# Point mutants of a minibinder against a bacterial mitomycin resistance protein

Target, mitomycin resistance protein: MTHRDIAQFADIPNVGPATIKDLRTIGIHSPKDLIGQDPYQLYVRLCQLTNSRHDPCTLDIFMAAVSYMDGGPAQKWWEFSAERKRLLS

Starting minibinder, 64 residues: NFNLPRDEFVMVATDRLLEEAANPRVSKRQIRRLYREVMRIMRRRRFSDLVKELLRDFFEHLMQ

Folding the sequences together gives this model.
């Protein structure tokens, strides 16, 4: 099954109601809108638009969701924490 | 020690839970106690429902 055909946010691993709300806030209105996105820029946009500093695990969720929609395997959000830690260190 | 800035807390807590789970001398009961203490701290410090949900998902996976 190609991930490009997913029509519902709930079918994306790690993506629940709170994440869907966050994605809609930053202009991501359907799963296909995640294809080719930069997860870090999505996180920065969310923080800017909400004028608040979101927990860094939100970036992990965005990394996992974008990777999945770009054709990567289903991965748990915490698998991205080590990479995120190195990038932000 | 969990007296950390909010934006570092979840990463440090998950790292600690992983470390304890990898230790053969630590029982599942002890790991569950650590998890409950982490959740208690998160409630006291008013972490969002999203963050609490993510940590719960992590813990449930860890205890499989």
């Amino acid at each position: 099954m190609t991930h490009r055909d997913i029509a519902q946010f709930a079918d994306i691993p790690n993506v629940g109601p709170a994440t869907i709300k966050d994605l809609r806030t930053i202009g991501i209105h359907s799963p296909k809108d995640l294809i080719g996105q930069d997860p870090y820029q999505l996180y920065v946009r969310l923080c800017q638009l909400t004028n608040s500093r979101h927990d860094p695990c939100t970036l992990d969720i965005f990394m996992a969701a974008v990777s999945y929609m770009d054709g990567g395997p289903a991965q748990k959000w915490w698998e991205f924490s080590a990479e995120r830690k190195r990038l932000l260190s | 020690n969990f007296n950390l800035p909010r934006d570092e807390f979840v990463m440090v807590a998950t790292d600690r839970l992983l470390e304890e789970a990898a230790n053969p001398r630590v029982s599942k009961r002890q790991i569950r106690r650590l998890y409950r203490e982490v959740m208690r701290i998160m409630r006291r410090r008013r972490f969002s429902d999203l963050v609490k949900e993510l940590l719960r998902d992590f813990f449930e996976h860890l205890m499989q």

The site on the target comprised a stretch from N14 to D22, a second from R53 to I61, and a third from K76 to K85. It combined nonpolar side chains, including C57, I61, W77 and W78, with charged ones such as R53, D55, D60, R84 and K85. All structures and binding outcomes described here were computed, and none was measured.

The starting binder met the target with helices 1 and 3. On helix 1, D7 formed a salt bridge with target R53 and touched P56, V10 and T14 lay against target W77, and M11 rested on target K85. On helix 3, L50 contacted target A18, V51 contacted target D55, and F58 and H61 both met target W78. Binder L54 sat against target C57, I61 and W77 and made a backbone hydrogen bond to W77. Each mutant was built on, and compared with, the best design available at that point, termed the template.

## 1. Mutant D57→Y

Modeling suggested that, upon D57→Y in helix 3, the binder lost affinity for the target. The aspartate had only grazed target W78. The tyrosine mutant could not be placed on the target with confidence, so its contacts offered no explanation, and the template was unchanged.

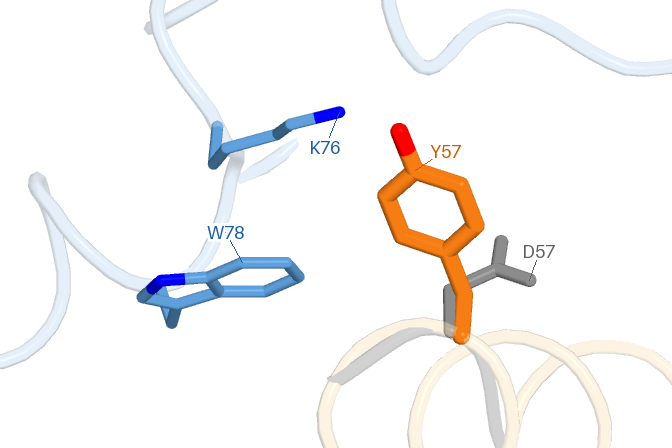
D57→Y overlaid on the template's pose, with the old side chain in gray, the new one in orange, and target K76 and W78 in blue. The close-ups each come from a single predicted structure, whose polar contacts are dashed; only those that persist from model to model count as bonds in the text.

## 2. Mutant V10→L

Relative to the template, V10→L in helix 1 neither raised nor lowered the predicted affinity appreciably. Valine lay against target W77, and the longer leucine kept that contact while also reaching C57. The added reach brought no evident benefit, and V10 was retained.

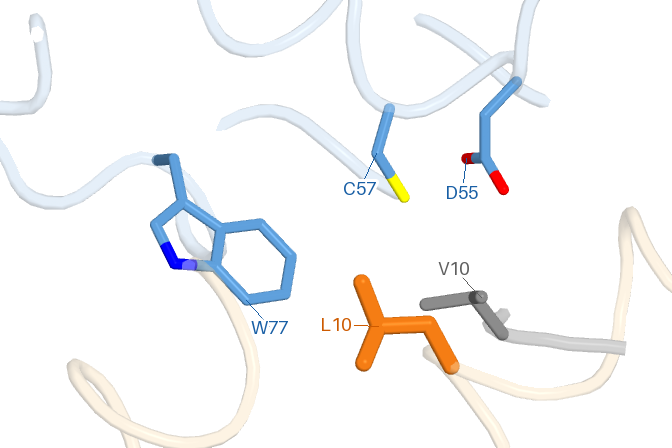
V10→L beside target D55, C57 and W77.

## 3. Mutant M11→D

According to the prediction, M11→D in helix 1 made the binder far better at holding the target. Methionine had rested on target K85 without offering a complementary charge. Aspartate preserved that contact and formed a salt bridge with target R84, while binder V51 gained a contact with target C57. Placing a carboxylate beside two basic residues probably accounted for much of the gain. This mutant became the template.

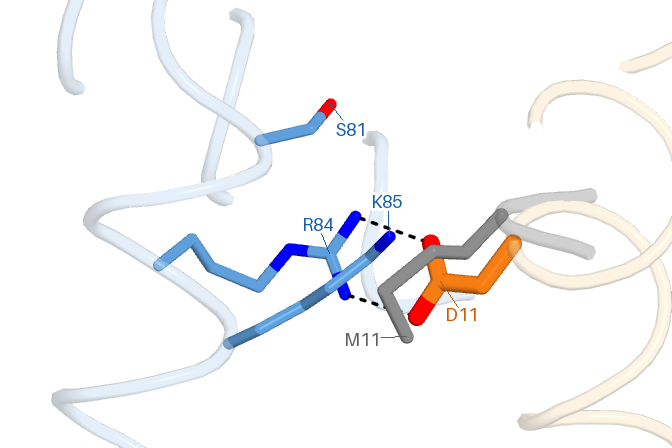
M11→D with target S81, R84 and K85.

## 4. Mutant L50→N

L50→N in helix 3 was a predicted setback for binding. Both side chains touched target A18, so the contacts alone did not explain the loss. One possibility is that the polar amide was more costly to withdraw from water than the hydrocarbon of leucine. The mutation was not kept.

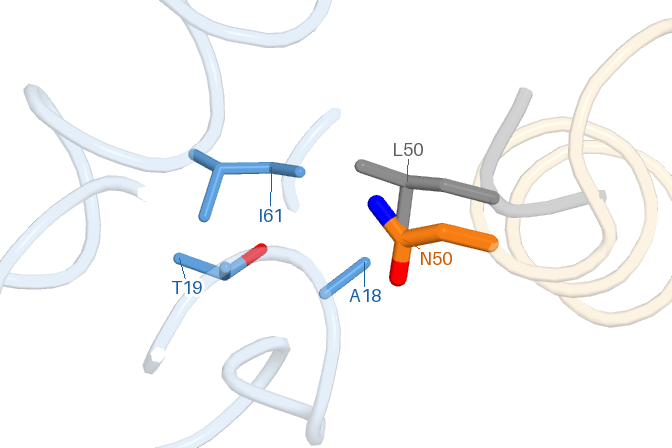
L50→N near target A18, T19 and I61.

## 5. Mutant R6→K

Following R6→K in helix 1, the modeled complex was about as stable as before. Arginine and lysine each made only glancing contact with target D55. Exchanging one positive side chain for another at the rim of the interface apparently mattered little, and R6 stayed.

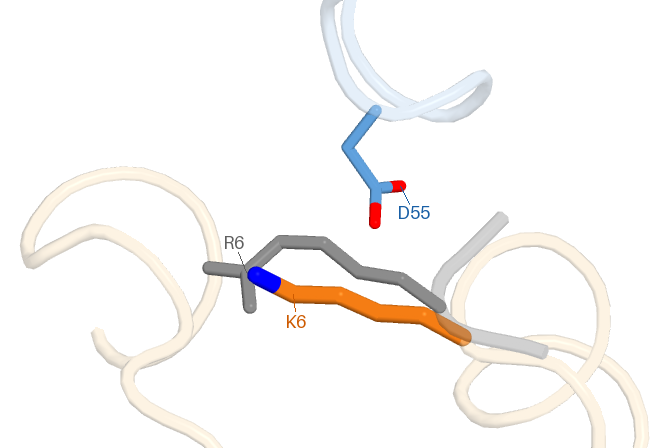
R6→K next to target D55.

## 6. Mutant F58→L

For predicted binding, F58→L in helix 3 was beneficial. Leucine lay against target W78, as phenylalanine had, and the new contacts appeared on helix 1. Binder V10 reached target C57, T14 met target W77 as it had in the starting design, and D11 came close to the like-charged target D60. The smaller side chain may have let the binder settle into a better fit, enough to outweigh any repulsion between the aspartates. This mutant, carrying D11 and L58, became the template.

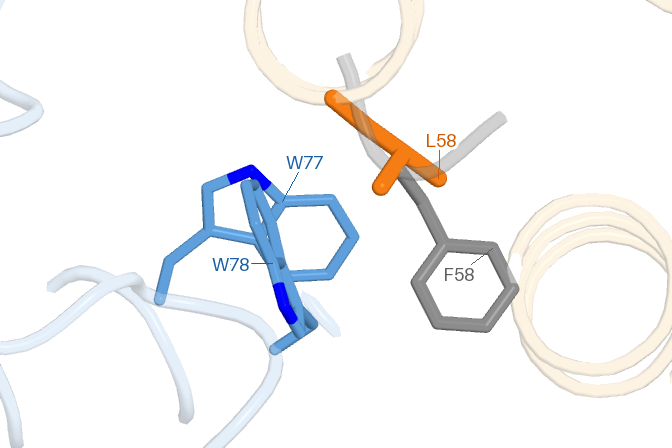
F58→L with target W77 and W78.

## 7. Mutant L55→M

Modeling suggested that the binder retained its affinity upon L55→M in helix 3. Leucine had rested against target W77, whereas methionine only brushed it. Binder T14 gained a contact with target W78, which may have offset the looser packing. The template kept L55.

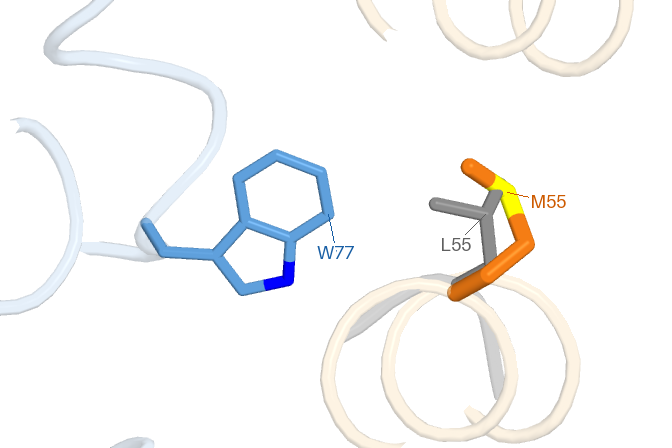
L55→M beside target W77.

## 8. Mutant L50→H

With L50→H, the computed affinity fell far below that of the template. In the template, L50 now nestled among target T19, T58 and I61, but histidine touched only A18. Binder V10 also lost target C57, F47 lost target D55, and D11 was no longer near target D60. The rigid, polar ring probably fitted poorly where leucine had packed, in line with the loss predicted for asparagine. The mutation was discarded.

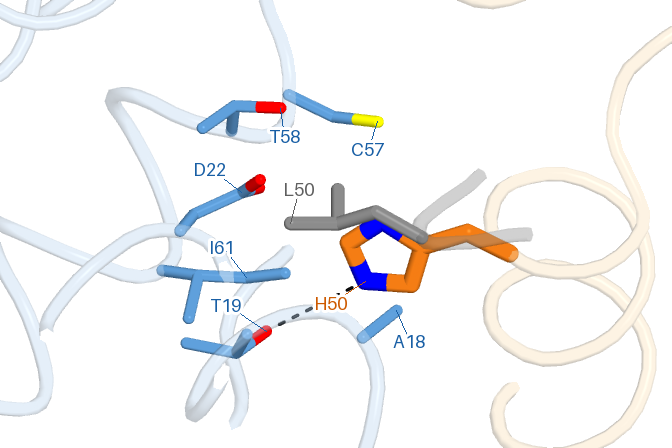
L50→H among target A18, T19, D22, C57, T58 and I61.

## 9. Mutant L55→Q

According to the prediction, L55→Q left the binder worse at holding the target. Glutamine scarcely reached target W77, against which leucine had lain. Elsewhere, binder D7 gained target P56 and S48 hydrogen-bonded to target D55, while V10, D11 and F47 parted from target C57, D60 and D55, respectively. Methionine had loosened the same tryptophan contact without penalty, so the polarity of glutamine or the accompanying rearrangement was the likelier cause. L55 remained.

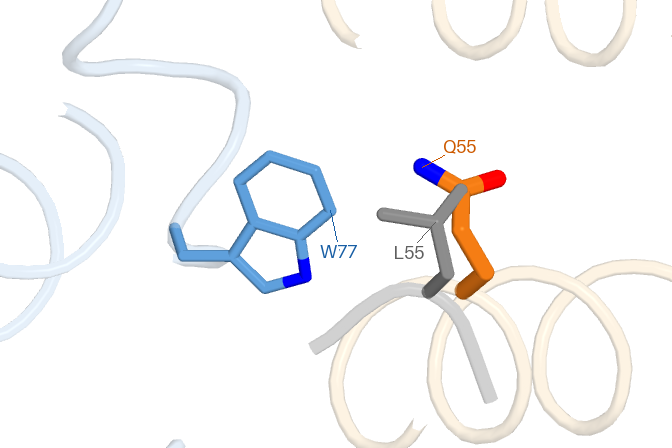
L55→Q beside target W77.

## 10. Mutant L54→D

L54→D in helix 3 was predicted to be a major setback. Aspartate kept the contacts with target I61 and W77 and the backbone hydrogen bond to W77, but lost C57. Binder E53 also lost its hydrogen bond to the backbone of target T19. The penalty plausibly came from pressing a carboxylate against a nonpolar surface with no countercharge. The template stood.

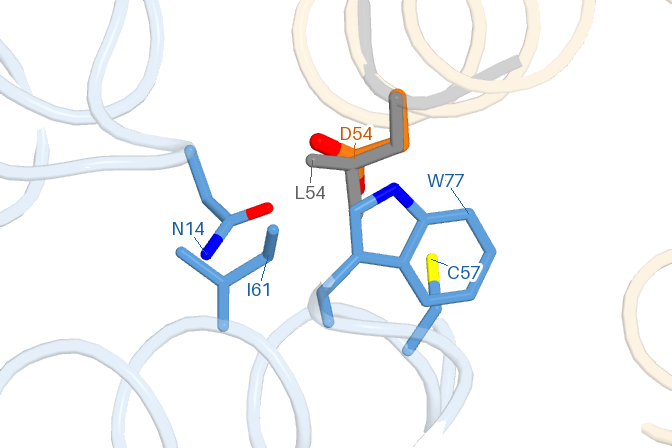
L54→D with target N14, C57, I61 and W77.

## 11. Mutant E53→F

Following E53→F in helix 3, the complex was computed to be about equally stable. Glutamate had hydrogen-bonded to the backbone of target G16, A18 and T19 and to the T19 side chain, and had lain against G16 and A18. Phenylalanine made no lasting contact.

Binder V10, D11 and F47 drew away from target C57, D60 and D55, respectively. In exchange, binder D57 formed a salt bridge with target K76, S48 hydrogen-bonded to target D55, and D7 touched target P56. These gains may have compensated for the lost hydrogen bonds. E53 was retained.

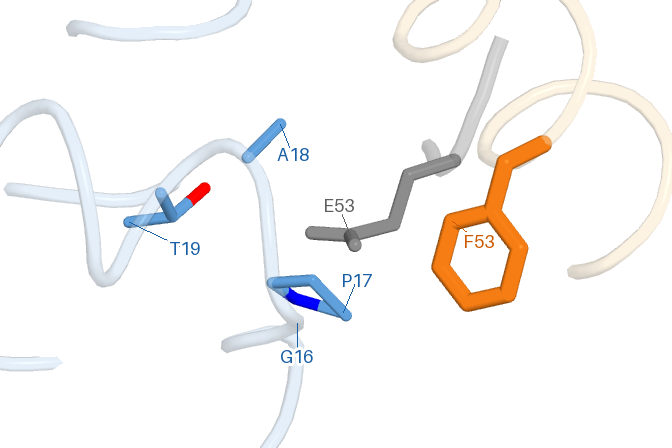
E53→F alongside target G16, P17, A18 and T19.

## 12. Mutant L54→A

For binding to the target, L54→A was computed to be beneficial. Alanine gave up the contacts with target C57 and I61 but kept both the packing and the backbone hydrogen bond with W77. No new contact explained the gain. Taken with the aspartate result, it suggested a snug, nonpolar spot in which leucine was somewhat crowded and a negative charge was unwelcome. A54 joined D11 and L58 in the template.

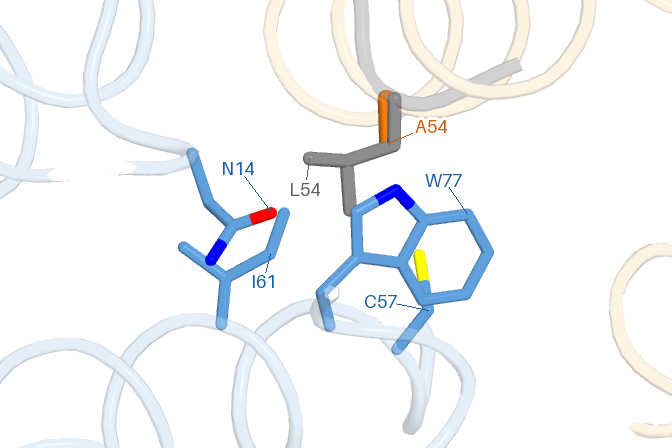
L54→A with target N14, C57, I61 and W77.

## 13. Mutant L55→M on the A54 template

Modeling indicated that affinity was essentially unchanged when L55→M was made on this template. Methionine again loosened the contact with target W77, and this time binder A54 gained target I61. Position 55 thus appeared to tolerate another nonpolar side chain in both backgrounds, but the mutation was not adopted.

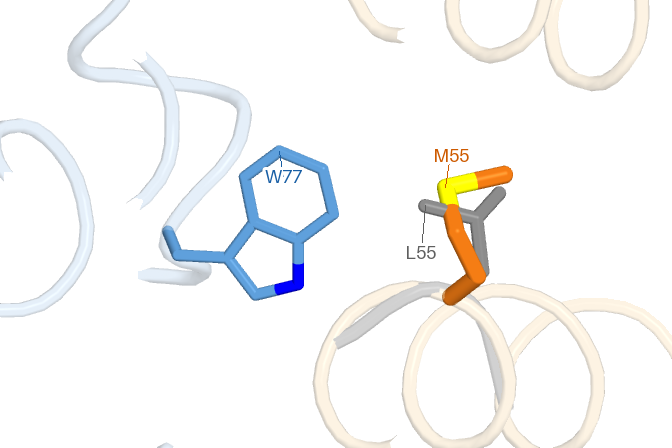
L55→M on the A54 template, beside target W77.

## 14. Mutant D57→I

Relative to the template, D57→I left the expected affinity about level. Aspartate had only skimmed target N14 and W78. Isoleucine settled against N14, and binder A54 gained target I61. The negative charge therefore seemed dispensable, and the earlier loss with tyrosine may have reflected its bulk or the different template. D57 stayed.

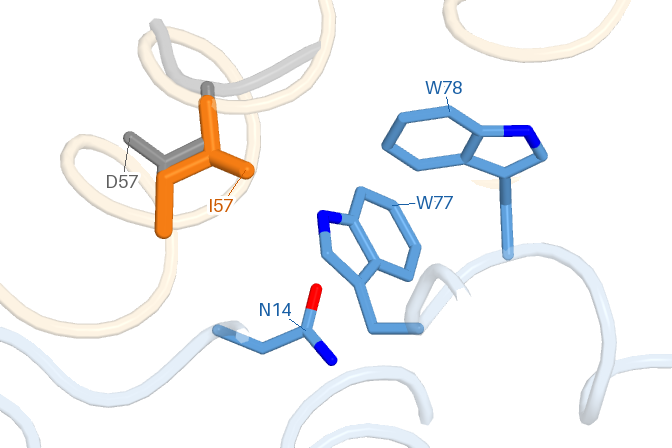
D57→I near target N14, W77 and W78.

## 15. Mutant E53→M

According to the prediction, E53→M weakened the binder's hold on the target. Methionine found no stable partner, so the hydrogen bonds to target G16, A18 and T19 disappeared, and binder L50 lost its contact with target D22. A carboxylate suits the start of a helix, where backbone amides are exposed. Phenylalanine had forfeited the same bonds, but with new contacts elsewhere, and their absence here may explain the difference. The mutation was not kept.

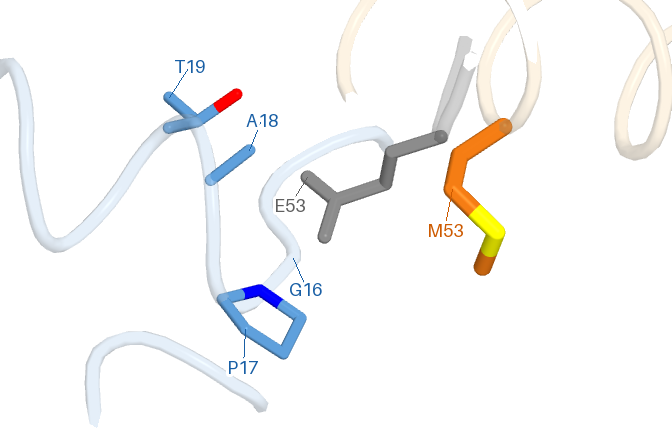
E53→M alongside target G16, P17, A18 and T19.

## 16. Mutant V10→I

V10→I was a setback for modeled binding. Both residues lay against target C57, so the contacts did not reveal the cause. Because leucine had been tolerated on an earlier template, side-chain shape or the changed background seemed more plausible than size alone. V10 remained.

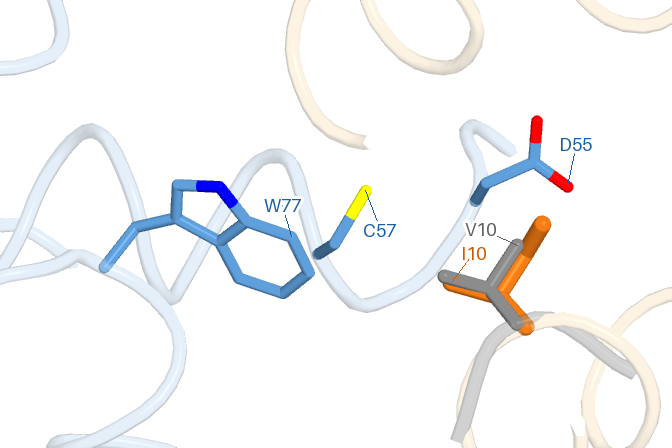
V10→I beside target D55, C57 and W77.

## 17. Mutant L50→M

Following L50→M, the predicted stability of the complex was about the same. Methionine reproduced the contacts of leucine with target T19, D22, T58 and I61 and also reached F62. Set against asparagine and histidine, this suggested that the position needed nonpolar character more than extra reach. The template was unchanged.

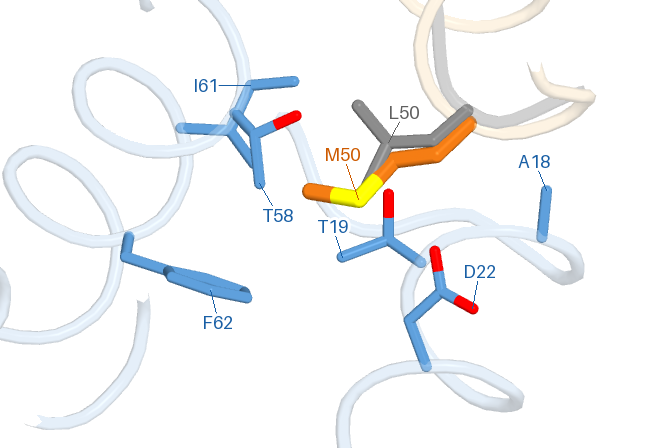
L50→M among target A18, T19, D22, T58, I61 and F62.

## Final design and preferences of the target

The best design overall was mutant 12: NFNLPRDEFVDVATDRLLEEAANPRVSKRQIRRLYREVMRIMRRRRFSDLVKEALRDLFEHLMQ

It carried M11→D, L54→A and F58→L. Its interface was modeled with confidence, and it was predicted to bind far better than the starting design.

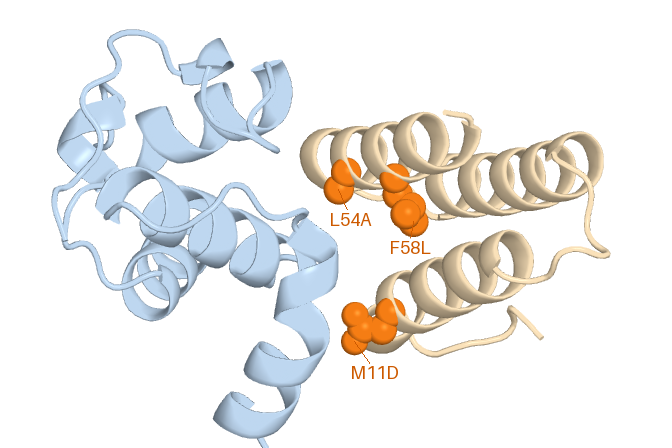
The final complex, with the target in pale blue, the binder in pale orange, and the mutated side chains D11, A54 and L58 as orange spheres.

On helix 1, the predictions favored acidic residues facing the target's basic ones, with D7 paired to R53 and D11 to R84 and K85, despite the nearby target D60. On helix 3, they favored keeping E53 hydrogen-bonded to target G16, A18 and T19, since its removal was tolerated only when other contacts formed.

Much of the remaining interface covered the two target tryptophans. Binder T14, A54 and L55 lay on W77, and L18, L58 and H61 on W78, while V10 and V51 met target C57. Modest nonpolar side chains fared best here in the models, with alanine preferred to leucine at binder position 54, leucine to phenylalanine at 58, and valine to isoleucine at 10. Leucine and methionine served about equally at 55 and at 50, which faced target T19, D22, T58 and I61.

The predictions argued against polar residues at binder positions 50 and 55, aspartate at 54 and, with less structural support, tyrosine at 57. They favored matching charge and fit over added bulk, as larger side chains that merely touched more of the target brought no computed gain.